The binder covers a patch of a NUDIX domain-containing protein from Flavobacteriales that comprises a helix near the C-terminus, the largely hydrophobic tail that follows it, and two neighbouring loops. Every effect on binding described here is a prediction drawn from computed structures, not a measurement.

The target sequence is: MKELNSFNVRVYAICENQGKILTVYEYHNEELYCKFPGGGLEFGEGVLDCLHREFMEELNVKIEITGHLYTQEDYLESIFDGGQILIIYYTARILDPENLMVNTEDINRLEWTDLNENPFKFLTDKIALQKLREKYFKSLDFIL

The starting binder is a nanobody of 112 residues: EVQLVESGGGLVQAGGSLRLSCVASGITFSSIAMAWYRQPPGNERDWVATIAFEYTKYADSVKGRFTVSRDNAKNTLYLQMNSLEPEDTATYYCWDHRNKIWGQGTLVTVSS

Backbone model:
């Protein structure tokens, strides 16, 4: 197989419910990393198709994608193959939460993480969390 | 079971300052959004200030005079009130937006 000198597009969705967000834990280089659910875009599918596929494959759930949140703006290079990484974050709602489960050996566990916490190690995930927090604050209704 | 308890109210002359506290019990200070409201005598409860994460927002009537803050280690929400006016006279309430819980209130009376 040829070494790809190409773009790697990754798509993630943030599912917020009552002040908690859905997070997954994956191993990378013997360390456990907290990430949002999602994965790599494949040929022949759109970015929203990718999210639907990844949530079913990884977590056994259907989702409703509720909006775009953040597209990574800075250059990001893969240290493994020299390709460029583009990351896109959406917001989504789980339609069948009774079916939610780890459905792949790539995921160690899932958690509903309090929105006040920041367990992420990757800068792009930290930025996405900040964007979600800002959106959450702006959506608060102060009139009783 | 969750309770919010306000303190720091009292009688103060116009131009003076007070600092209100709201201590949360029965929960960690993991509440995402908290707010101060006030109810002037004979009137409805009005929004004063909100804090969530690092963000704050204020009603126009208190902007520049009041500061909302919190101390997660002490499970405490604060309202620093400066340059108080007689129109600030009210019972001040702490509100937890996630749990939909009010405190019991603390009375602030500003005399002319």
């Amino acid at each position: 197989m040829k070494e790809l000198n190409s773009f790697n597009v990754r798509v993630y969705a943030i599912c917020e419910n009552q002040g908690k967000i859905l997070t997954v834990y994956e191993y990378h280089n013997e360390e456990l990393y907290c990430k949002f659910p999602g994965g790599g875009l494949e040929f022949g599918e759109g970015v929203l198709d990718c999210l639907h596929r990844e949530f079913m494959e990884e977590l056994n759930v259907k989702i409703e994608i509720t909006g775009h949140l953040y597209t990574q703006e800075d250059y990001l290079e893969s240290i493994f193959d020299g390709g460029q990484i583009l990351i896109i974050y959406y917001t989504a709602r789980i339609l069948d939460p009774e079916n939610l489960m780890v459905n792949t050996e790539d995921i160690n566990r899932l958690e509903w993480t309090d929105l006040n916490e920041n367990p992420f190690k990757f800068l792009t995930d930290k930025i996405a969390l900040q964007k979600l927090r800002e959106k959450y604050f702006k959506s608060l209704d102060f009139i009783l | 079971e969750v309770q919010l308890v306000e303190s720091g109210g009292g009688l103060v002359q116009a131009g003076g300052s007070l600092r209100l506290s709201c201590v949360a019990s029965g929960i960690t200070f993991s509440s995402i959004a908290m707010a101060w409201y006030r109810q002037p005598p004979g009137n409805e409860r009005d929004w004063v200030a909100t804090i969530a994460f690092e963000y704050t927002k204020y009603a126009d009537s208190v902007k520049g005079r009041f500061t909302v803050s919190r101390d997660n280690a002490k499970n405490t929400l604060y309202l620093q009130m400066n340059s108080l006016e007689p129109e600030d006279t009210a019972t001040y309430y702490c509100w937890d937006h996630r749990n939909k819980i009010w405190g019991q209130g603390t009375l602030v009376t500003v005399s002319s």

Numbering is sequential along each chain and follows no antibody scheme. At the outset, the nanobody's CDR2 lies against the target's helix at Arg133, Glu134, Tyr136 and Phe137. CDR1 and CDR3 reach the loops around the target's Gly19 and Leu115, while framework residues meet its tail at Phe142 and Leu144. Each variant is made from the running best and compared with it.

The first variant has valine in place of Thr56, a CDR2 residue that only grazes the target's Phe137. Predicted affinity is essentially unchanged, and the starting design remains the running best. Valine makes the same glancing contact, so the exchange of a hydroxyl for a methyl probably matters little here, although the binder's Tyr37 and Trp102 each lose a contact with the tail.

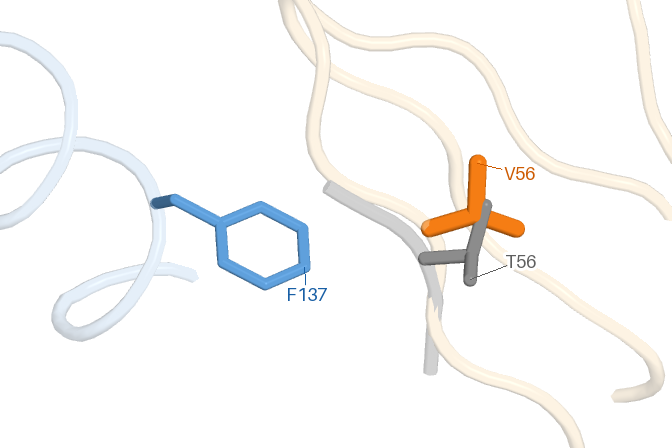
Valine in place of Thr56 beside the target's Phe137, with the old side chain gray, the new one orange and target residues blue. Each close-up shows one of several predicted models, with close polar atoms joined by dashes; the description keeps to bonds found in a majority of the models.

Next come proline in place of Ile32 in CDR1 and tyrosine in place of His97 in CDR3. The isoleucine touches the target's Gly19, Leu115 and Tyr136, and the histidine its Leu140. The modelled interface improves, and both mutations are carried forward. The new residues keep the same partners, and the binder's Trp95 gains contact with the target's Leu144. Proline may stiffen its loop and tyrosine may cover the leucine better, but their contributions cannot be separated.

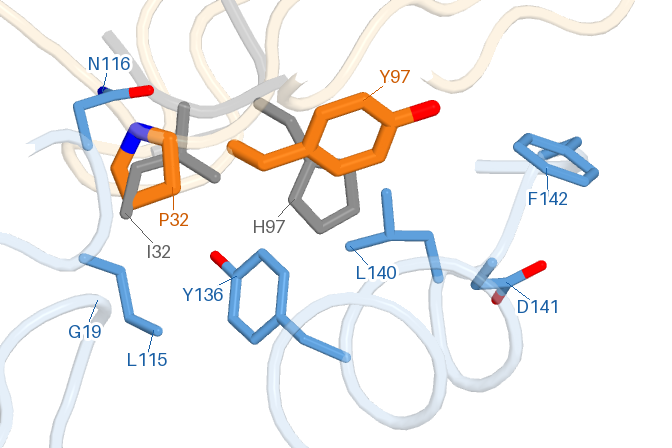
Proline in place of Ile32 and tyrosine in place of His97, with the target's Gly19, Leu115, Tyr136 and Leu140.

Leucine in place of Phe53 alters a CDR2 side chain nestled among the target's Leu115, Asn116, Arg133 and Tyr136. This variant is predicted to bind far more weakly and is set aside. No reliable bound arrangement emerges, which suggests that a smaller, branched hydrocarbon cannot stand in for the flat ring.

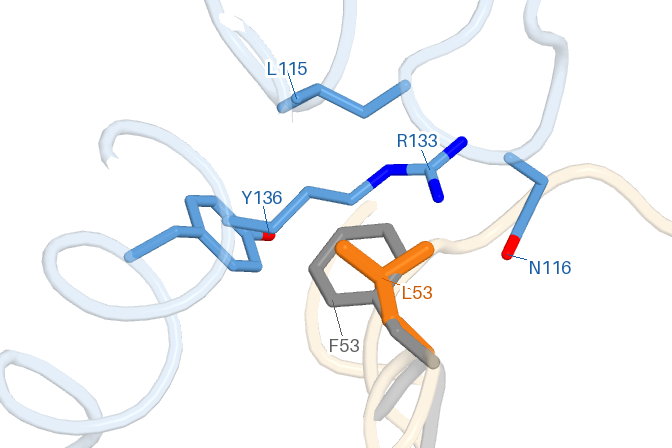
Leucine in place of Phe53, overlaid on the earlier pose beside the target's Leu115, Asn116, Arg133 and Tyr136.

Nearby in CDR2, aspartate in place of Tyr55 replaces a ring that rests on the target's Arg133, Glu134 and Phe137. The mutation is expected to reduce affinity sharply and is not kept. The binder cannot be placed with confidence. Loss of the broad aromatic surface is a likely cause, perhaps compounded by a negative charge near the target's Glu134.

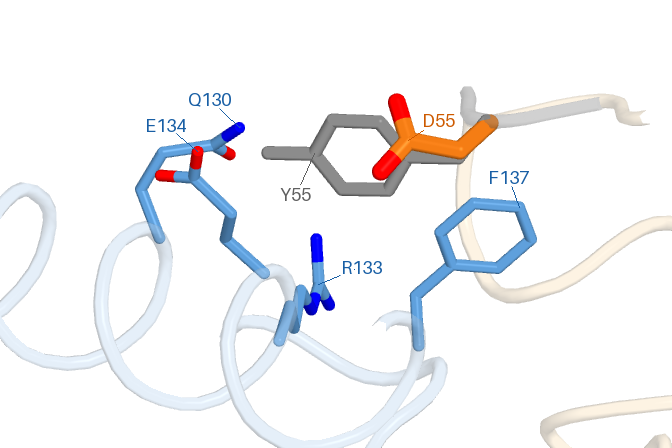
Aspartate in place of Tyr55, overlaid on the earlier pose beside the target's Arg133, Glu134 and Phe137.

Alanine in place of Phe53 is then combined with arginine in place of Tyr55, changing both rings that meet the target's helix around Arg133. The modelled interface deteriorates severely, leaving the running best as it is. There is no dependable pose to inspect, and neither mutation can be blamed alone, though the result agrees with the single mutations at these positions.

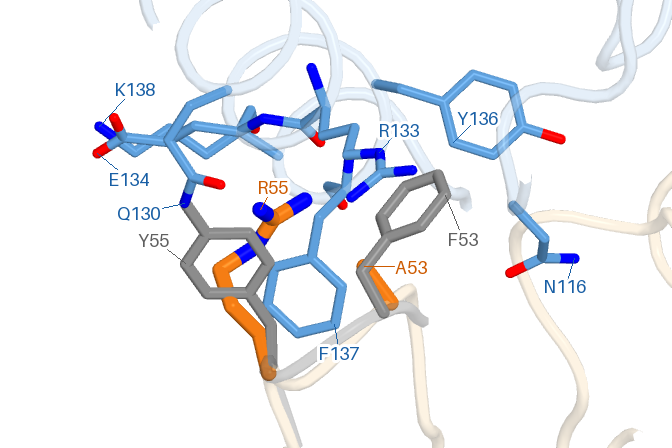
Alanine in place of Phe53 and arginine in place of Tyr55, overlaid on the earlier pose near the target's Arg133, Glu134, Tyr136 and Phe137.

Methionine in place of Thr50 lengthens a CDR2 side chain that touches the target's Phe142. This is predicted to weaken binding, so threonine stays. Methionine meets the target's Phe137 and Leu140 instead, while the binder's Ala33 loses Leu140 and its Trp95 loses the target's Leu144. The longer chain may disturb the way the tail settles against its neighbours.

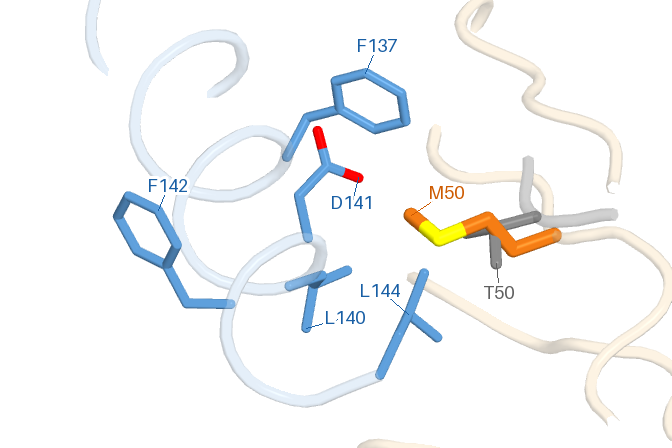
Methionine in place of Thr50, with the target's Phe137, Leu140, Phe142 and Leu144.

Another variant carries glutamine in place of Pro32 and leucine in place of Phe53, two residues that share the target's Leu115 and Tyr136 as partners. It is expected to be a much weaker binder and is dropped. No trustworthy complex is obtained. The leucine does comparable damage by itself, so little can be learned about the glutamine.

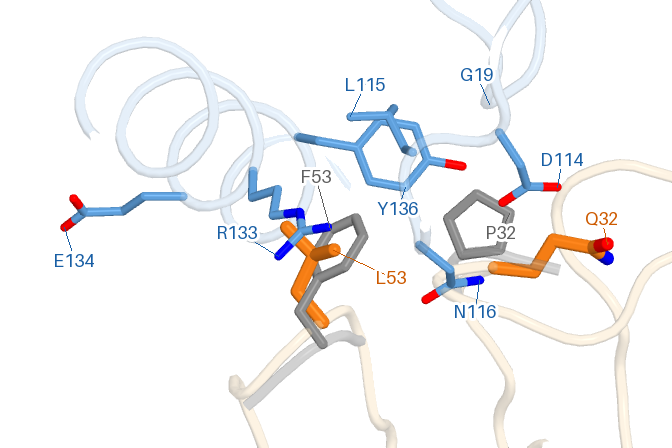
Glutamine in place of Pro32 and leucine in place of Phe53, overlaid on the earlier pose near the target's Gly19, Leu115, Arg133 and Tyr136.

Arginine in place of Pro32 is paired with glutamine in place of Arg98. The proline touches the target's Gly19, Leu115 and Tyr136. Arg98, in CDR3, contacts the target's Gln18 and forms a salt bridge with its Asp114, but lies near its positively charged Lys20. Predicted binding stays about level, and the running best stands. Arg32 pairs with the target's Glu16 and retains Tyr136, Gln98 merely brushes Gln18, and the binder's Glu54 gains a salt bridge to the target's Arg133. Gains and losses plausibly cancel.

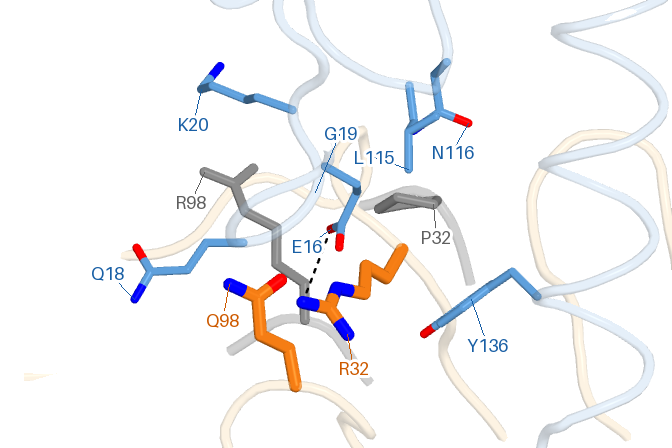
Arginine in place of Pro32 and glutamine in place of Arg98, with the target's Glu16, Gln18, Lys20 and Tyr136.

Tryptophan in place of Phe53 changes the ring held among the target's Leu115, Asn116, Arg133 and Tyr136. The mutation is expected to enhance affinity, and this variant becomes the running best. Tryptophan hydrogen-bonds to Asn116 while lying against the other three, and the backbone of the binder's Ser30 also bonds to that asparagine. The binder's Thr50 and Lys57 gain contact with the target's Phe137, though Pro32 loses the target's Gly19. The indole probably suits the site by offering both a broad face and a hydrogen-bond donor.

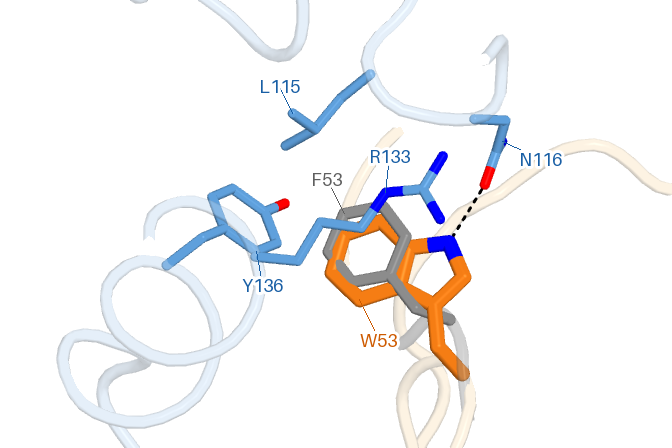
Tryptophan in place of Phe53, with the target's Leu115, Asn116, Arg133 and Tyr136.

Asparagine in place of Ser30 in CDR1 comes together with valine in place of Thr56. The serine bonds through its backbone to the target's Asn116, and the threonine skims the target's Phe137. The variant is predicted to bind more tightly, and both mutations are kept. The contacts are unchanged and do not explain the gain. Valine alone is neutral in the starting design, which hints at a role for the asparagine without establishing one.

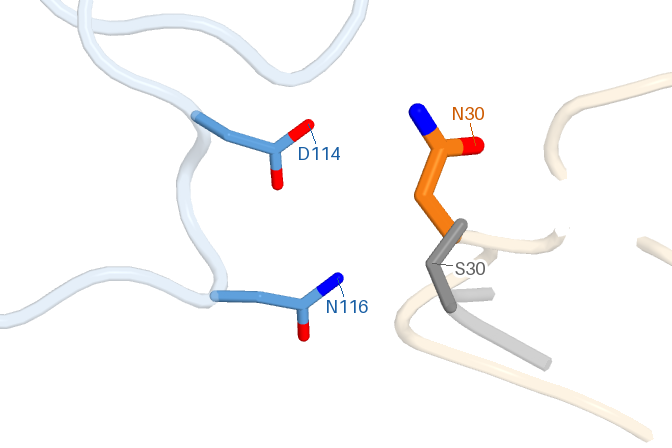
Asparagine in place of Ser30, with the target's Asp114 and Asn116.

In CDR3, isoleucine in place of Trp95 replaces a partner of the target's terminal Leu144. The modelled interface deteriorates, and tryptophan is retained. Isoleucine makes no lasting contact with the target. The binder's Tyr37 also loses Leu144, and its Thr50 and Lys57 lose the target's Phe142, suggesting that the large ring helps seat the tail as a whole.

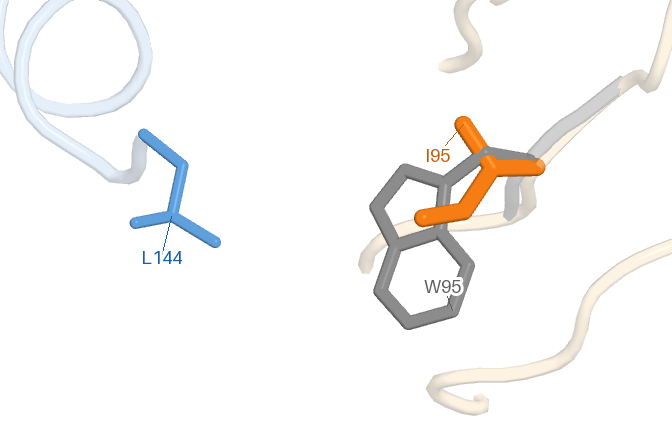
Isoleucine in place of Trp95, with the target's Leu144.

Phenylalanine in place of Trp53 and threonine in place of Val56 restore two starting residues. The tryptophan lies against the target's helix and bonds to its Asn116, whereas the valine hardly reaches its Phe137. The pair is predicted to weaken binding and is not adopted. Phenylalanine occupies the same site, but both hydrogen bonds to Asn116 disappear, as does one from the binder's Arg98 to the target's Gly19. This fits the earlier advantage of tryptophan, although position 56 may contribute.

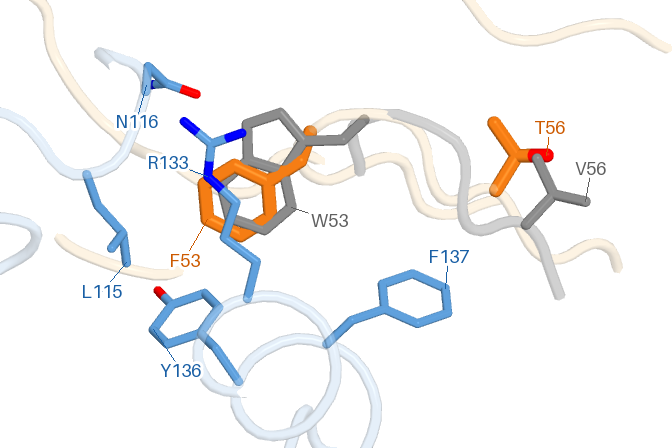
Phenylalanine in place of Trp53 and threonine in place of Val56, with the target's Asn116, Arg133, Tyr136 and Phe137.

Leucine in place of Arg98 exchanges a residue that hydrogen-bonds to the backbone of the target's Gly19 and forms a salt bridge with its Asp114. The result is expected to be a stronger binder and takes over as the running best. Leucine rests on the target's Gln18. The binder's Pro32 and Ala33 pick up the target's Leu115 and Leu140, respectively, while Ala52 loses the target's Phe137. Arginine's polar bonds may scarcely repay the cost of shedding water and approaching the target's Lys20.

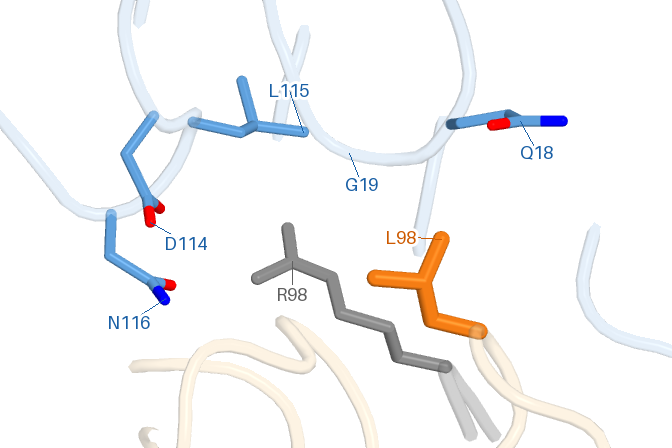
Leucine in place of Arg98, with the target's Gln18, Gly19 and Asp114.

Glycine in place of Pro32 is tried with tyrosine in place of Thr50. The proline contacts the target's Leu115 and Tyr136, the threonine its Phe137 and Phe142. Together they are expected to reduce affinity greatly, and neither mutation is kept. No convincing binding mode is found. Glycine may loosen CDR1 and tyrosine may crowd the tail, but neither effect is isolated.

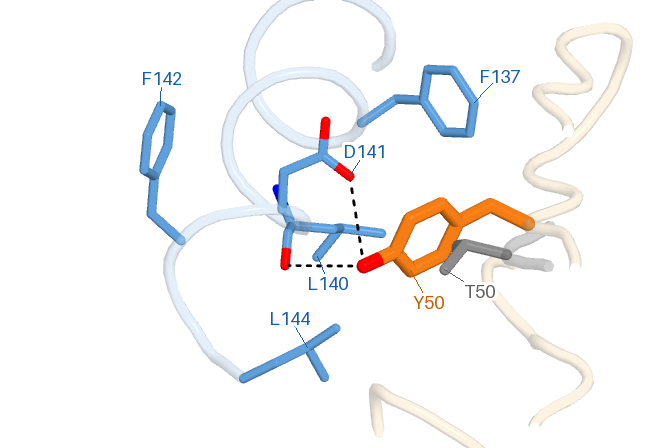
Tyrosine in place of Thr50, with the target's Phe137, Leu140 and Phe142.

Serine in place of Tyr55 puts a small, neutral residue where the ring covers the target's Arg133, Glu134 and Phe137. This variant is predicted to bind much more weakly, so tyrosine remains. As with aspartate, the binder's position becomes uncertain. Since serine carries no charge, the missing ring is the likelier common cause.

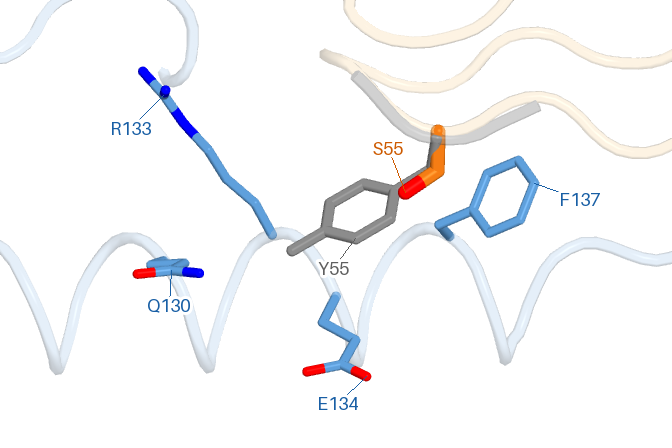
Serine in place of Tyr55, overlaid on the earlier pose beside the target's Arg133, Glu134 and Phe137.

Tyrosine in place of Trp53 replaces the indole that bonds to the target's Asn116 and touches its Leu115, Arg133 and Tyr136. The modelled interface deteriorates markedly, and the running best is unchanged. Tyrosine touches all four, but both hydrogen bonds to Asn116 are lost, and the binder's Pro32 and Thr50 each give up a contact. A salt bridge from the binder's Glu54 to Arg133 appears not to compensate. The hydroxyl may fit poorly, though the contacts, so like those of phenylalanine, do not explain the size of the drop.

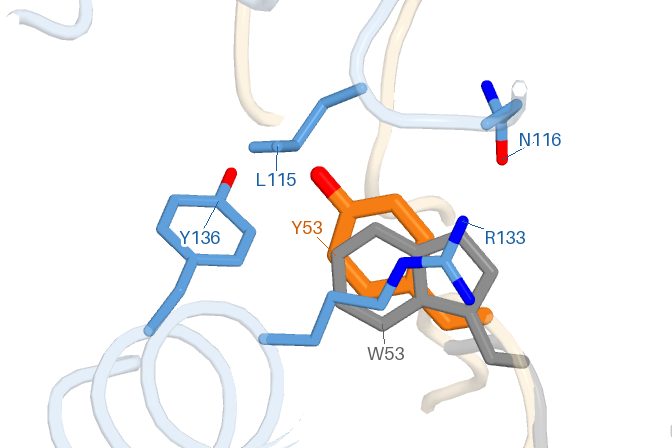
Tyrosine in place of Trp53, with the target's Leu115, Asn116, Arg133 and Tyr136.

Serine in place of Phe29 alters a CDR1 residue that has no persistent contact with the target. Expected affinity hardly moves, and the mutation is not carried forward. Serine gains a hydrogen bond to the target's Asp114, which may do little more than replace bonds to water.

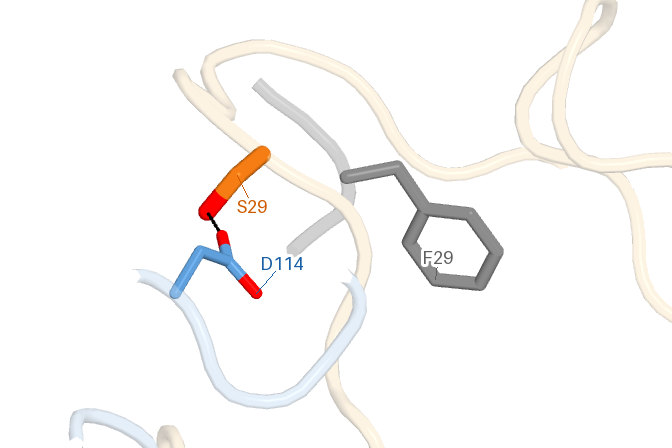
Serine in place of Phe29, with the target's Asp114.

The best design overall is the variant that introduces Leu98, and it also carries Asn30, Pro32, Trp53, Val56 and Tyr97. Its interface is modelled with confidence, and it is predicted to bind far more tightly than the starting nanobody.

Its sequence is: EVQLVESGGGLVQAGGSLRLSCVASGITFNSPAMAWYRQPPGNERDWVATIAWEYVKYADSVKGRFTVSRDNAKNTLYLQMNSLEPEDTATYYCWDYLNKIWGQGTLVTVSS

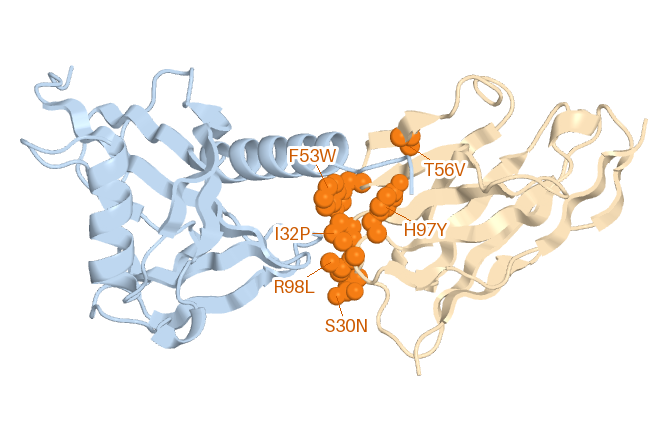
The final complex, with the target pale blue, the binder pale orange and the side chains that differ from the start as orange spheres.

The predictions favor two aromatic residues against the target's helix: tryptophan at binder position 53, which also hydrogen-bonds to the target's Asn116, and tyrosine at 55. Along the target's tail they favor a compact threonine at binder position 50 and a large ring at 95, within a surface completed by the binder's Tyr37, Trp47, Lys57 and Trp102. At binder position 98, leucine is preferred to arginine despite the forfeited salt bridge. The binder's Pro32 with Tyr97, and Asn30 with Val56, are supported only as pairs. The changes to avoid are removing the rings at 53, 55 or 95, putting tyrosine at 53, and lengthening the side chain at 50. Nor should an added polar contact at the rim be assumed to raise predicted affinity.